The target is an HTH HARE-type domain-containing protein from the Parcubacteria group, possibly just one domain of it: MTKKLSFSDAAYEILRQTNEALSSVELVDIALLKGLIETKGKTPEATMWSVLYLEGQRNGTKSRFILIGKDKWALSEWGKETIQVEIEKYNKDTQEIQLKI

The starting binder is an antibody Fv: VH: DVQLQESGPSLVKPSQTLSLTCSVTGDSVSDGLWSWIRKFPGNRLEYMGFVIHGDETYYNPSLKSRISITRDTSKNQYYLDLNSVTTEDTATYYCANPLLEYWGQGTLVTVSA VL: DIVLTQSPATLSVTPGNSVSLSCRASQSIEFRLHWYQQKSHESPRLLIKYASVLESGIPSRFSGSGSGTDFTLSINSVETEDFGMYFCQQSVILPYTFGGGTKLEIK

Predicted structure:
């Protein structure tokens, strides 16, 4: 019998498997699709964002999650160089959107 | 295209409450992290606190529970209240989310009798 | 609280020369250190995030390095628009803290 995960544990499992930074929206969508979480709230993506951020505050350097943009999350276990690459990708994507506007 | 703008009084008397408003355009205050930062004379910056989803807050312990940060999602604004001010609270106050380059222009508040 | 100590407090430089600004943390902050520039009468501007990642739109003459407790902001061939205050900030442990700043001024 599969038990539901907390939002943060679901996010961890998803990020560990995808190996790329994802938004709280993407994390919720994947977690719901995979049956990892259930939600009764109206804004599960906002709940996901807050849960991930507050875990960082409670755990400091031992936090599993790093916010690398407005709403993009990485795993701290990926390491400095990998996370910096993801941040550079985020910056590049954001810059391309601005130029097309 | 996010813009933050502080508003409120520029002069407050000691023992009064300093109240500031941050008006936000181009993004919603219902999501993310919305903070207040102040810069004292002499260029010292202090992170005061923030509000996030569910009206959860964090306040710098240095402010000794004098601080309150709230939001009004219908007006897309968030607020700073700092109680029982002294002349040591004279500073430029910014609404901000600094890692996203969201900074207001800043507003100088002088606390003087 | 994590104390960030910036040195020197003031750095005088002739445009065209290169400089390095130091920020030291009182305990390890891994790579979660960010650099800001603030010119007179302006809001802070993010230059470098996570020790060495250049923010979009920032000239490549700016670079950051370091990890743990010792961090450096380097400006290769300082230009006249670079004069102003520079602050480091950590985002590891609340309250987030800023360094005392380095003033970069014309020699």
């Amino acid at each position: 019998m599969t038990k539901k995960l907390s939002f943060s544990d679901a996010a961890y499992e998803i990020l560990r498997q995808t190996n790329e930074a994802l938004s709280s929206v993407e994390l919720v969508d994947i977690a719901l699709l995979k049956g990892l979480i259930e939600t009764k709230g109206k804004t599960p993506e906002a709940t996901m964002w807050s849960v991930l951020y507050l875990e960082g505050q409670r755990n400091g350097t031992k936090s599993r999650f790093i916010l690398i943009g407005k709403d993009k999350w990485a795993l701290s276990e990926w390491g400095k160089e990998t996370i910096q690459v993801e941040i550079e990708k985020y910056n590049k994507d954001t810059q391309e959107i601005q130029l097309k506007i | 295209d996010v813009q933050l703008q502080e508003s409120g009084p520029s002069l407050v008397k000691p023992s009064q409450t300093l109240s500031l408003t941050c008006s936000v355009t181009g993004d919603s205050v219902s999501d993310g992290l919305w903070s207040w930062i102040r810069k004292f004379p002499g260029n010292r910056l202090e992170y005061m606190g923030f509000v996030i989803h569910g009206d959860e807050t964090y306040y710098n312990p240095s402010l000794k529970s004098r601080i309150s940060i709230t939001r009004d999602t219908s007006k897309n604004q968030y607020y700073l209240d700092l109680n029982s001010v002294t002349t040591e609270d004279t500073a430029t106050y910014y609404c901000a989310n600094p890692l996203l380059e969201y900074w207001g222009q800043g507003t100088l508040v002088t606390v003087s009798a | 609280d994590i104390v960030l100590t910036q040195s020197p407090a003031t750095l005088s430089v002739t445009p065209g020369n290169s400089v390095s600004l130091s920020c030291r943390a009182s305990q390890s902050i891994e790579f979660r250190l960010h650099w800001y520039q603030q010119k007179s009468h302006e809001s802070p501007r993010l230059l470098i995030k996570y020790a060495s990642v250049l923010e979009s739109g920032i000239p490549s003459r700016f670079s950051g390095s370091g990890s743990g407790t010792d961090f450096t902001l380097s400006i290769n061939s300082v230009e006249t628009e670079d004069f102003g205050m520079y602050f480091c900030q950590q985002s590891v442990i609340l309250p987030y803290t800023f360094g005392g700043g380095t003033k970069l001024e014309i020699k």

The site runs along a helical face bearing the target's A46, W49, Y53, L54 and Q57, across a strand and loops from G60 to D71, and onto another helical stretch from K80 to Q95. The heavy chain mostly covers the first face, and the light chain the far stretch. Binder residues carry H: or L: for heavy or light and are numbered sequentially along each chain, while target residues have no prefix. Every structure and outcome here is a computer prediction, not a laboratory measurement.

Round 1 changes L to N at position H:33, which rests on W49 and Y53, and F to D at position L:31, which rests on K80 and I83. Predicted affinity holds about level, and the starting design remains the running best. The binder adopts a different pose, with H:N33 hydrogen bonding to S50 and L:D31 forming a salt bridge with K70. These polar contacts may offset the lost packing.

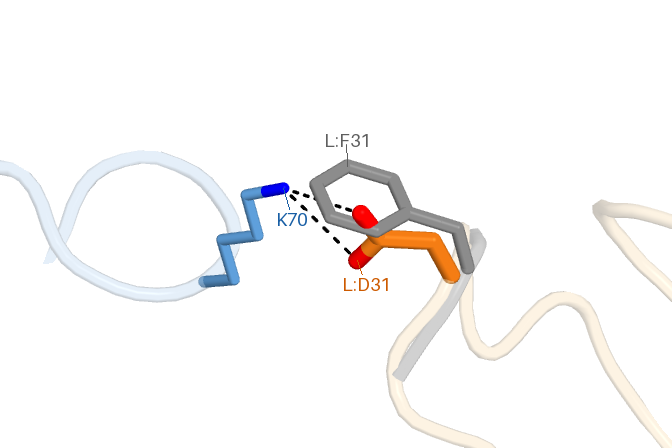
F to D at position L:31 near K70, with the old binder overlaid on the new pose, the old side chain gray, the new one orange and target residues blue. Only one of the repeated predictions is pictured each time, with dashes for its possible hydrogen bonds; the text counts only contacts that most of the models share.

Round 2 pairs I to T at position H:52 with Y to H at position L:50. The isoleucine touches S50 and L54, while the tyrosine lies against I66 and I87 and hydrogen bonds to L67's backbone and, through its own backbone, to Q84. Predicted affinity decreases sharply, and no reliable pose emerges. Both replacements are smaller and more polar, which may suit these hydrophobic neighbours poorly.

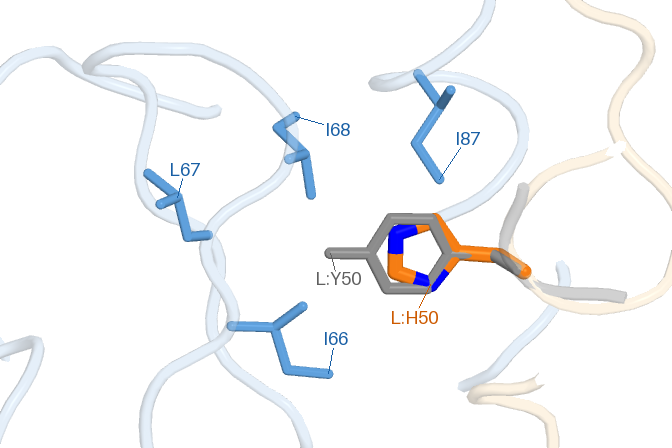
Y to H at position L:50, with the target's I66, L67, I68 and I87.

In round 3, the mutations are E to V at position L:30, which touches T61, and L to S at position L:54, whose backbone hydrogen bonds to N91. The result is a large decrease in predicted affinity, with the binder's placement uncertain. Serine could make the same backbone bond, so the contacts offer no clear explanation.

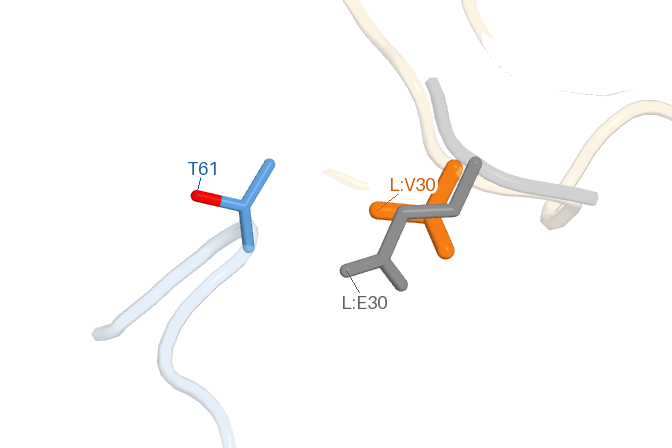
E to V at position L:30, beside the target's T61.

Round 4 combines D to E at position H:27, the salt-bridge partner of K70, with E to Y at position L:30, next to T61. Predicted affinity decreases steeply, and the complex cannot be modelled with confidence. Glutamate keeps the charge but adds length, and tyrosine trades charge for bulk. Either could be responsible.

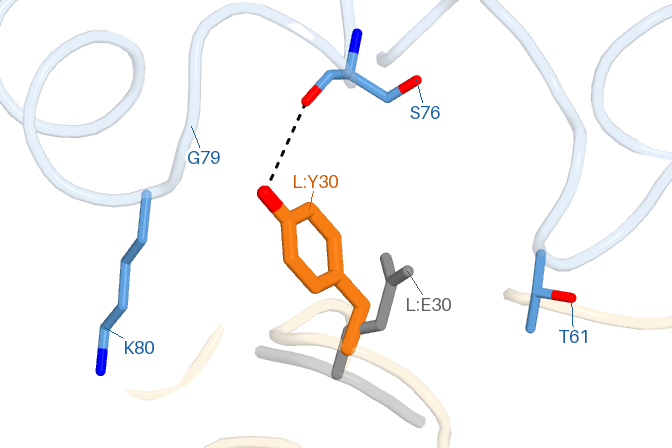
E to Y at position L:30, with the target's T61, S76, G79 and K80.

Round 5 makes I to W at position H:52, over S50 and L54, and R to K at position L:32, against I66. A large decrease in predicted affinity follows, without a dependable pose. Tryptophan may be too bulky so close to the helix, though the lysine's part cannot be separated out.

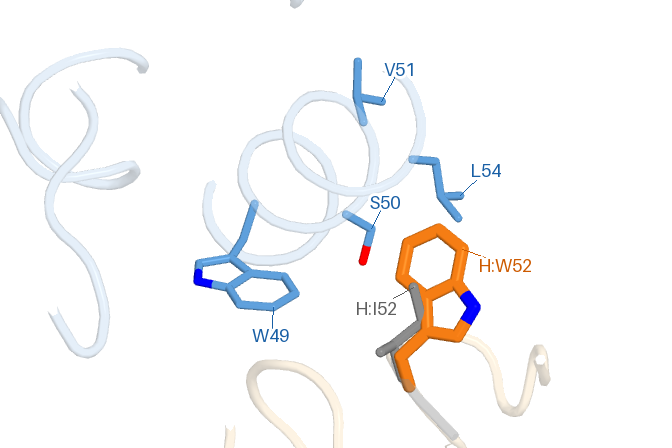
I to W at position H:52 near the target's W49, S50 and L54, with the variant overlaid on the earlier pose.

Round 6 tries I to V at position H:52, again over S50 and L54, plus E to F at position L:55, which only grazes N91. Predicted affinity decreases heavily, and the docking is uncertain. Valine is just one carbon shorter, so either that reach matters or the new phenylalanine disturbs its loop.

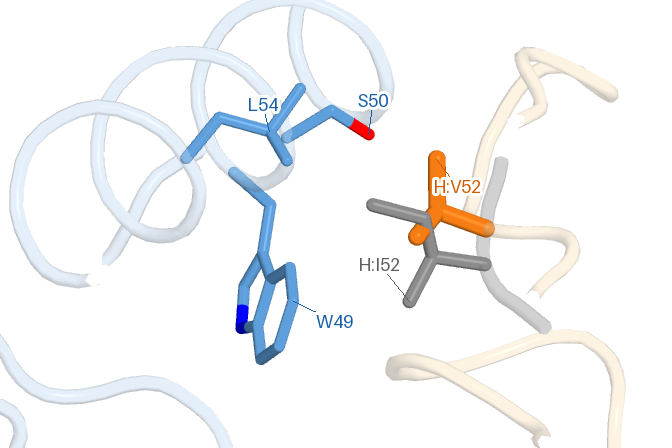
I to V at position H:52, with the target's W49, S50 and L54.

Round 7 brings Y to D at position L:50, between I66 and I87, and E to D at position L:55, at the fringe of N91. Here predicted affinity decreases by a wide margin, leaving no trustworthy pose. Replacing a ring with a charge between two isoleucines is the likelier cause, since burying a carboxylate is costly.

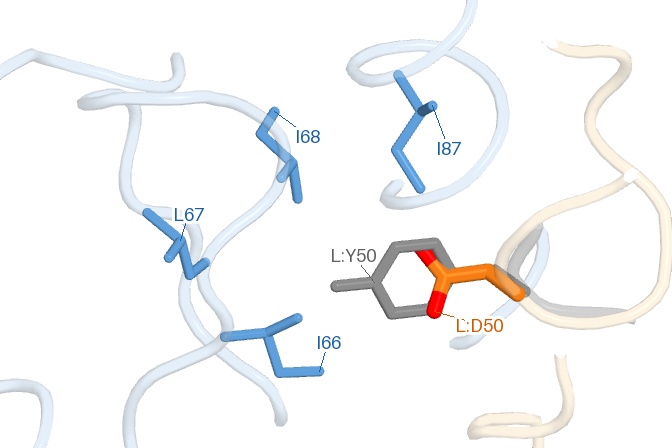
Y to D at position L:50 near the target's I66, L67 and I87, with the variant overlaid on the earlier pose.

Round 8 changes D to M at position H:31, which brushes A46, and S to V at position L:56, which brushes N91 and Q95. Predicted affinity increases, making this the running best. H:M31 lies across E45, A46, W49 and D71, L:V56 settles against N91 and Q95, and H:I52 now reaches Y53. Both mutations turn glancing contacts into packing, and losing the aspartate may also ease repulsion from E45 and D71.

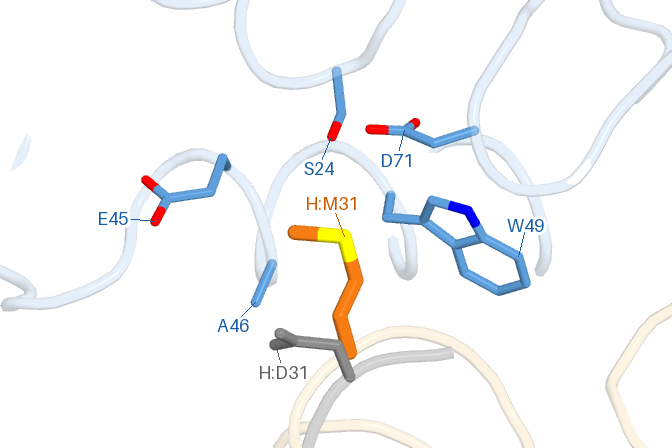
D to M at position H:31, with the target's E45, A46, W49 and D71.

Round 9 tests M to Y at position H:31, on that same patch, and I to L at position H:52, which now spans W49, S50, Y53 and L54. Predicted affinity is essentially unchanged, and neither mutation is kept. H:Y31 retains the packing and adds hydrogen bonds to S24 and D71, while H:L52 loses Y53. The effects may cancel, or both may be small.

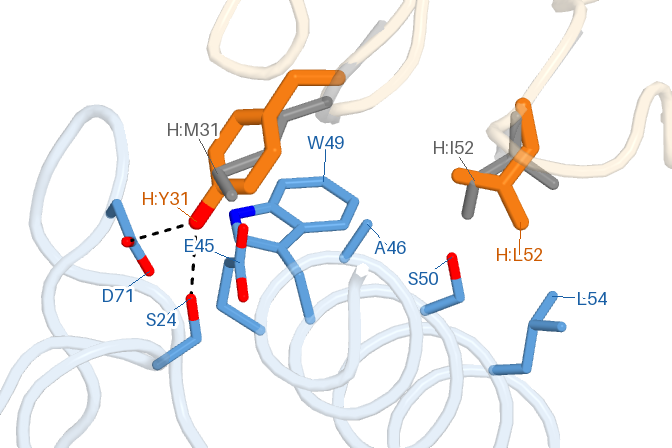
M to Y at position H:31 and I to L at position H:52, with target residues including S24, W49, L54 and D71.

Round 10 makes F to E at position L:31, which contacts I66, K80 and I83, and I to V at position L:93, in faint contact with Q57. Predicted affinity decreases greatly, and no convincing pose is found. Losing the ring's packing is a plausible cause. Aspartate was tolerated at L:31 in round 1, but with a different pose and companion mutation.

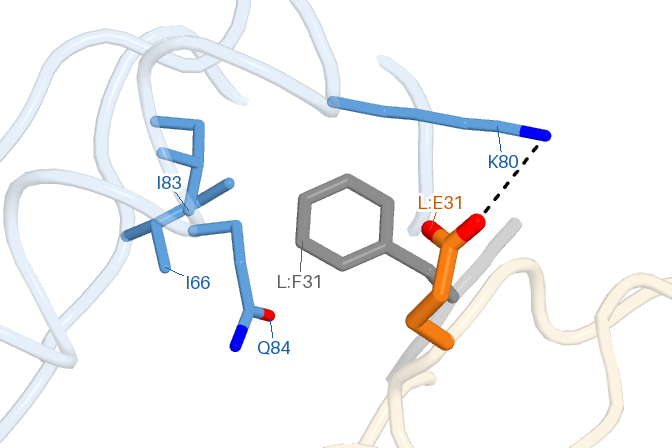
F to E at position L:31, with the target's I66, K80, I83 and Q84.

For round 11, the mutations are L to A at position H:33, against W49 and Y53, and L to I at position H:99, against L67 and G69. The pair increases predicted affinity and joins the running best. Both new residues keep the same partners, so the contacts do not explain the gain. Alanine may leave the target's rings more room, or isoleucine may fit more closely.

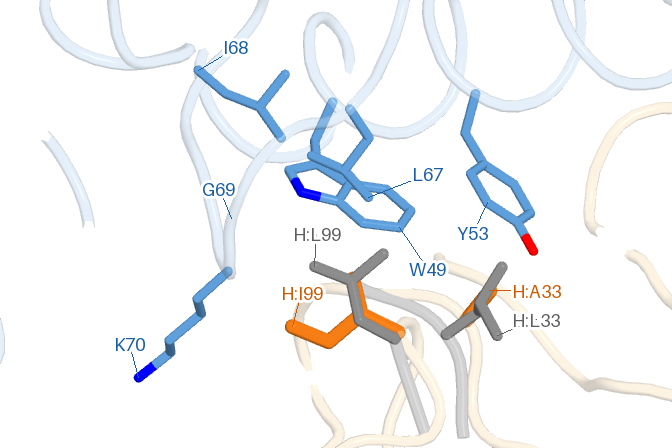
L to A at position H:33 and L to I at position H:99, with the target's W49, Y53, L67 and G69.

Round 12 changes Y to M at position L:50, which touches I66, L67, Q84 and I87, and V to L at position L:53, on Q84 and I87. Predicted affinity decreases. L:L53 keeps its partners, but L:M50 retains only I87, and L:K49 stops packing on that residue. A new hydrogen bond from L:R32 to G60's backbone apparently cannot compensate. Hydrophobicity alone seems a poor substitute for tyrosine's ring and hydroxyl.

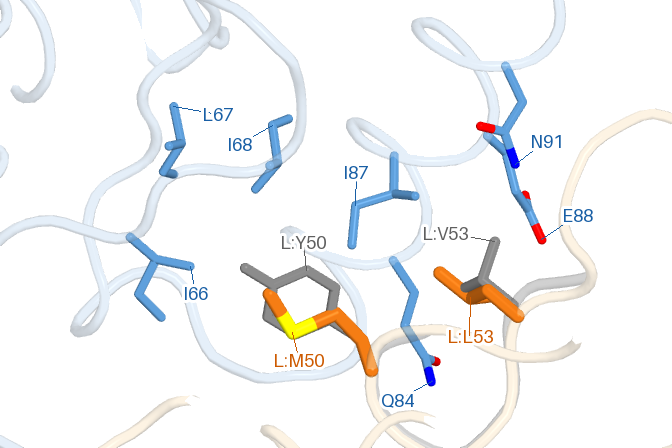
Y to M at position L:50 and V to L at position L:53, with the target's I66, L67, Q84 and I87.

Round 13 introduces I to R at position H:52, on the patch from W49 to L54, and V to H at position L:53, on Q84 and I87. There is a steep decrease in predicted affinity, with no credible pose. Both mutations put polar groups where aliphatic side chains packed, probably at a cost in shedding water.

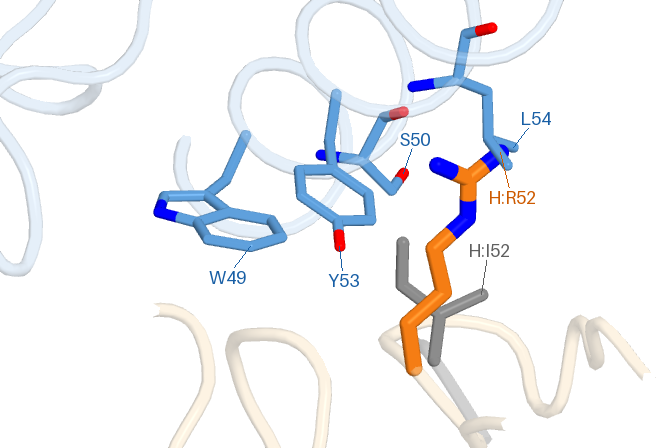
I to R at position H:52 near the target's W49, S50, Y53 and L54, with the variant overlaid on the earlier pose.

Round 14 revisits E to Y at position L:30, beside T61, with K to Q at position L:49, a framework residue that lies along I87 and hydrogen bonds to N91. Predicted affinity decreases sharply. L:Y30 still meets T61, whereas L:Q49 loses the bond and scarcely reaches I87. That points to the lysine, although L:Y30 was also part of round 4's large decrease.

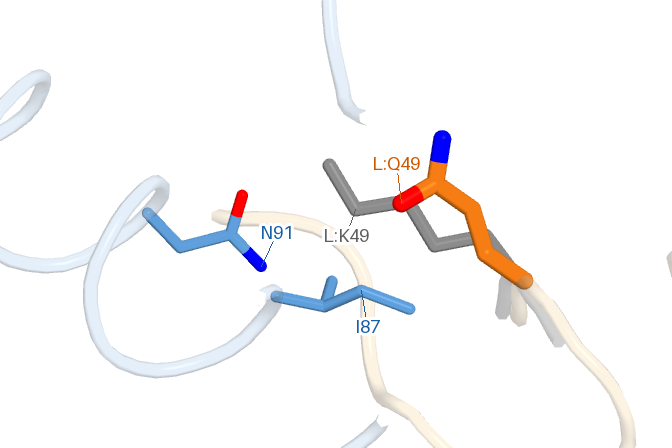
K to Q at position L:49, with the target's I87 and N91.

Round 15 makes F to Y at position H:50, against Y53 and L54, and Y to F at position L:96, which hydrogen bonds to Y53 and Q57 and packs on the latter. Predicted affinity barely moves, so the running best stands. H:Y50 keeps only Y53, L:F96 just skims its partners, and L:Y50 picks up I68. The lost hydrogen bonds appear dispensable, at least in this combination.

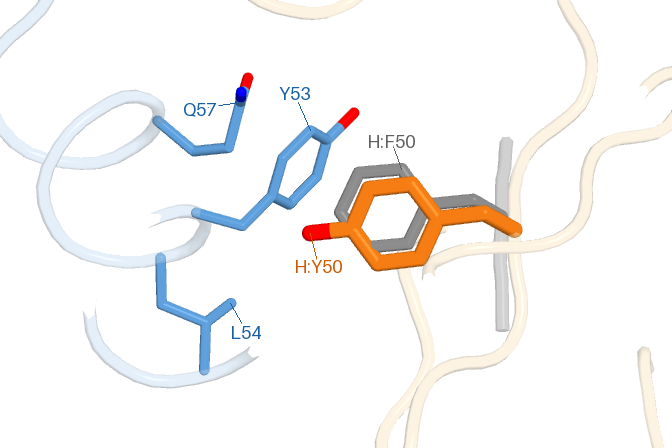
F to Y at position H:50, with the target's Y53, L54 and Q57.

In round 16 come D to V at position H:27, which packs and forms a salt bridge with K70, and A to G at position H:33, on W49 and Y53. This decreases predicted affinity. H:V27 has no lasting target contact and H:G33 hardly meets W49, although H:P98 gains Y53. Losing the charge pair, the methyl group or both probably accounts for it.

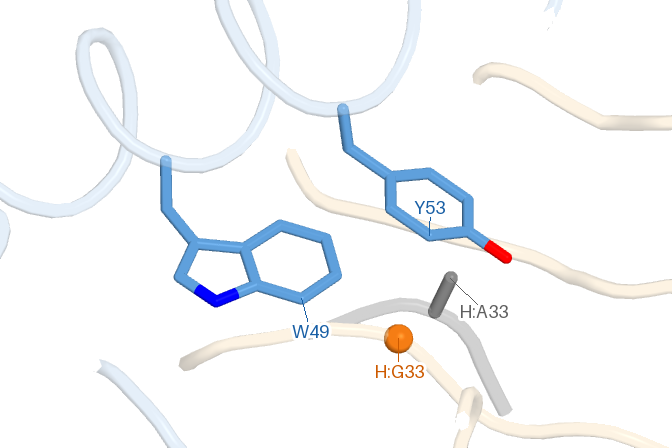
A to G at position H:33, with the target's W49 and Y53.

Round 17 changes R to Y at position L:32, on I66, and L to Y at position L:94, on Q57. Predicted affinity increases, and both enter the running best. L:Y32 keeps I66, while L:Y94 keeps Q57 and adds packing and a hydrogen bond with Y53. H:E56 gains contact with L54 and a salt bridge to R58, though L:Y96 loses its bond to Q57. Fuller coverage of this helix may explain the gain, but neither tyrosine is tested alone.

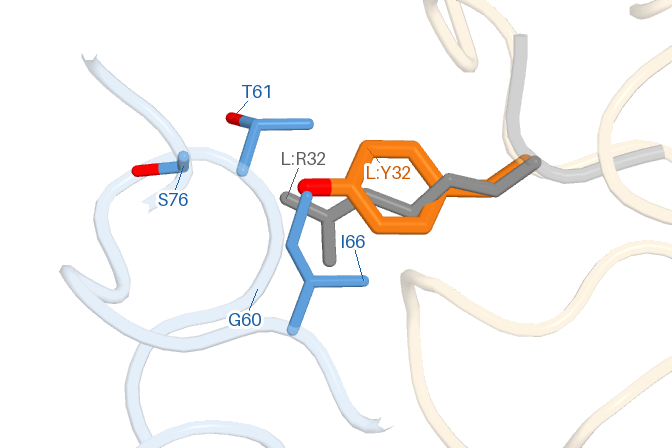
R to Y at position L:32, with the target's G60, T61, I66 and S76.

That design is the best overall, carrying H:M31, H:A33, H:I99, L:Y32, L:V56 and L:Y94. Its interface is modelled with confidence, and its predicted affinity is far above that of the start: VH: DVQLQESGPSLVKPSQTLSLTCSVTGDSVSMGAWSWIRKFPGNRLEYMGFVIHGDETYYNPSLKSRISITRDTSKNQYYLDLNSVTTEDTATYYCANPILEYWGQGTLVTVSA VL: DIVLTQSPATLSVTPGNSVSLSCRASQSIEFYLHWYQQKSHESPRLLIKYASVLEVGIPSRFSGSGSGTDFTLSINSVETEDFGMYFCQQSVIYPYTFGGGTKLEIK

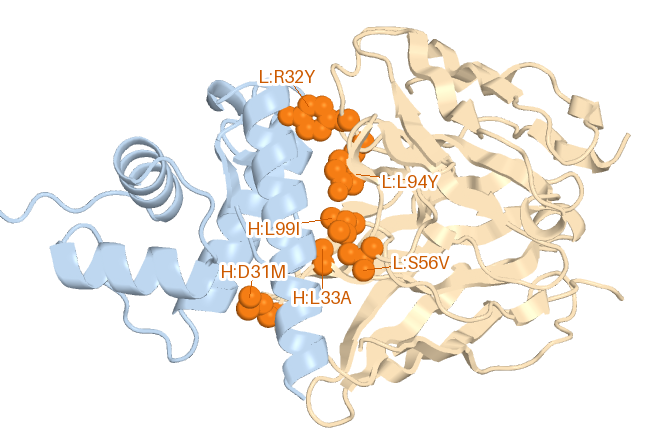
The final complex, with the target pale blue, the binder pale orange and side chains that differ from the start as orange spheres.

Because mutations came in pairs, the lessons for single positions are inferences. On the face around W49 and Y53, the predictions favor fitted, mostly nonpolar side chains: methionine or tyrosine at H:31, alanine at H:33, isoleucine or leucine at H:52, and tyrosine at L:94. Isoleucine at H:99 covers L67 and G69, while acids at H:27 and H:56 pair with K70 and R58.

Around I66, I83 and I87, they favor aromatic rings at L:31, L:32 and especially L:50, where every replacement for tyrosine accompanies a decrease in predicted affinity. Lysine at L:49 and valines at L:53 and L:56 cover the helix from Q84 to Q95. They argue against polar, smaller or much bulkier residues at H:52, glycine at H:33, and giving up L:E30, L:K49 or H:D27. Extra hydrogen bonds alone promise little, and the more promising move is to add packing where contact is thin while preserving what already fits.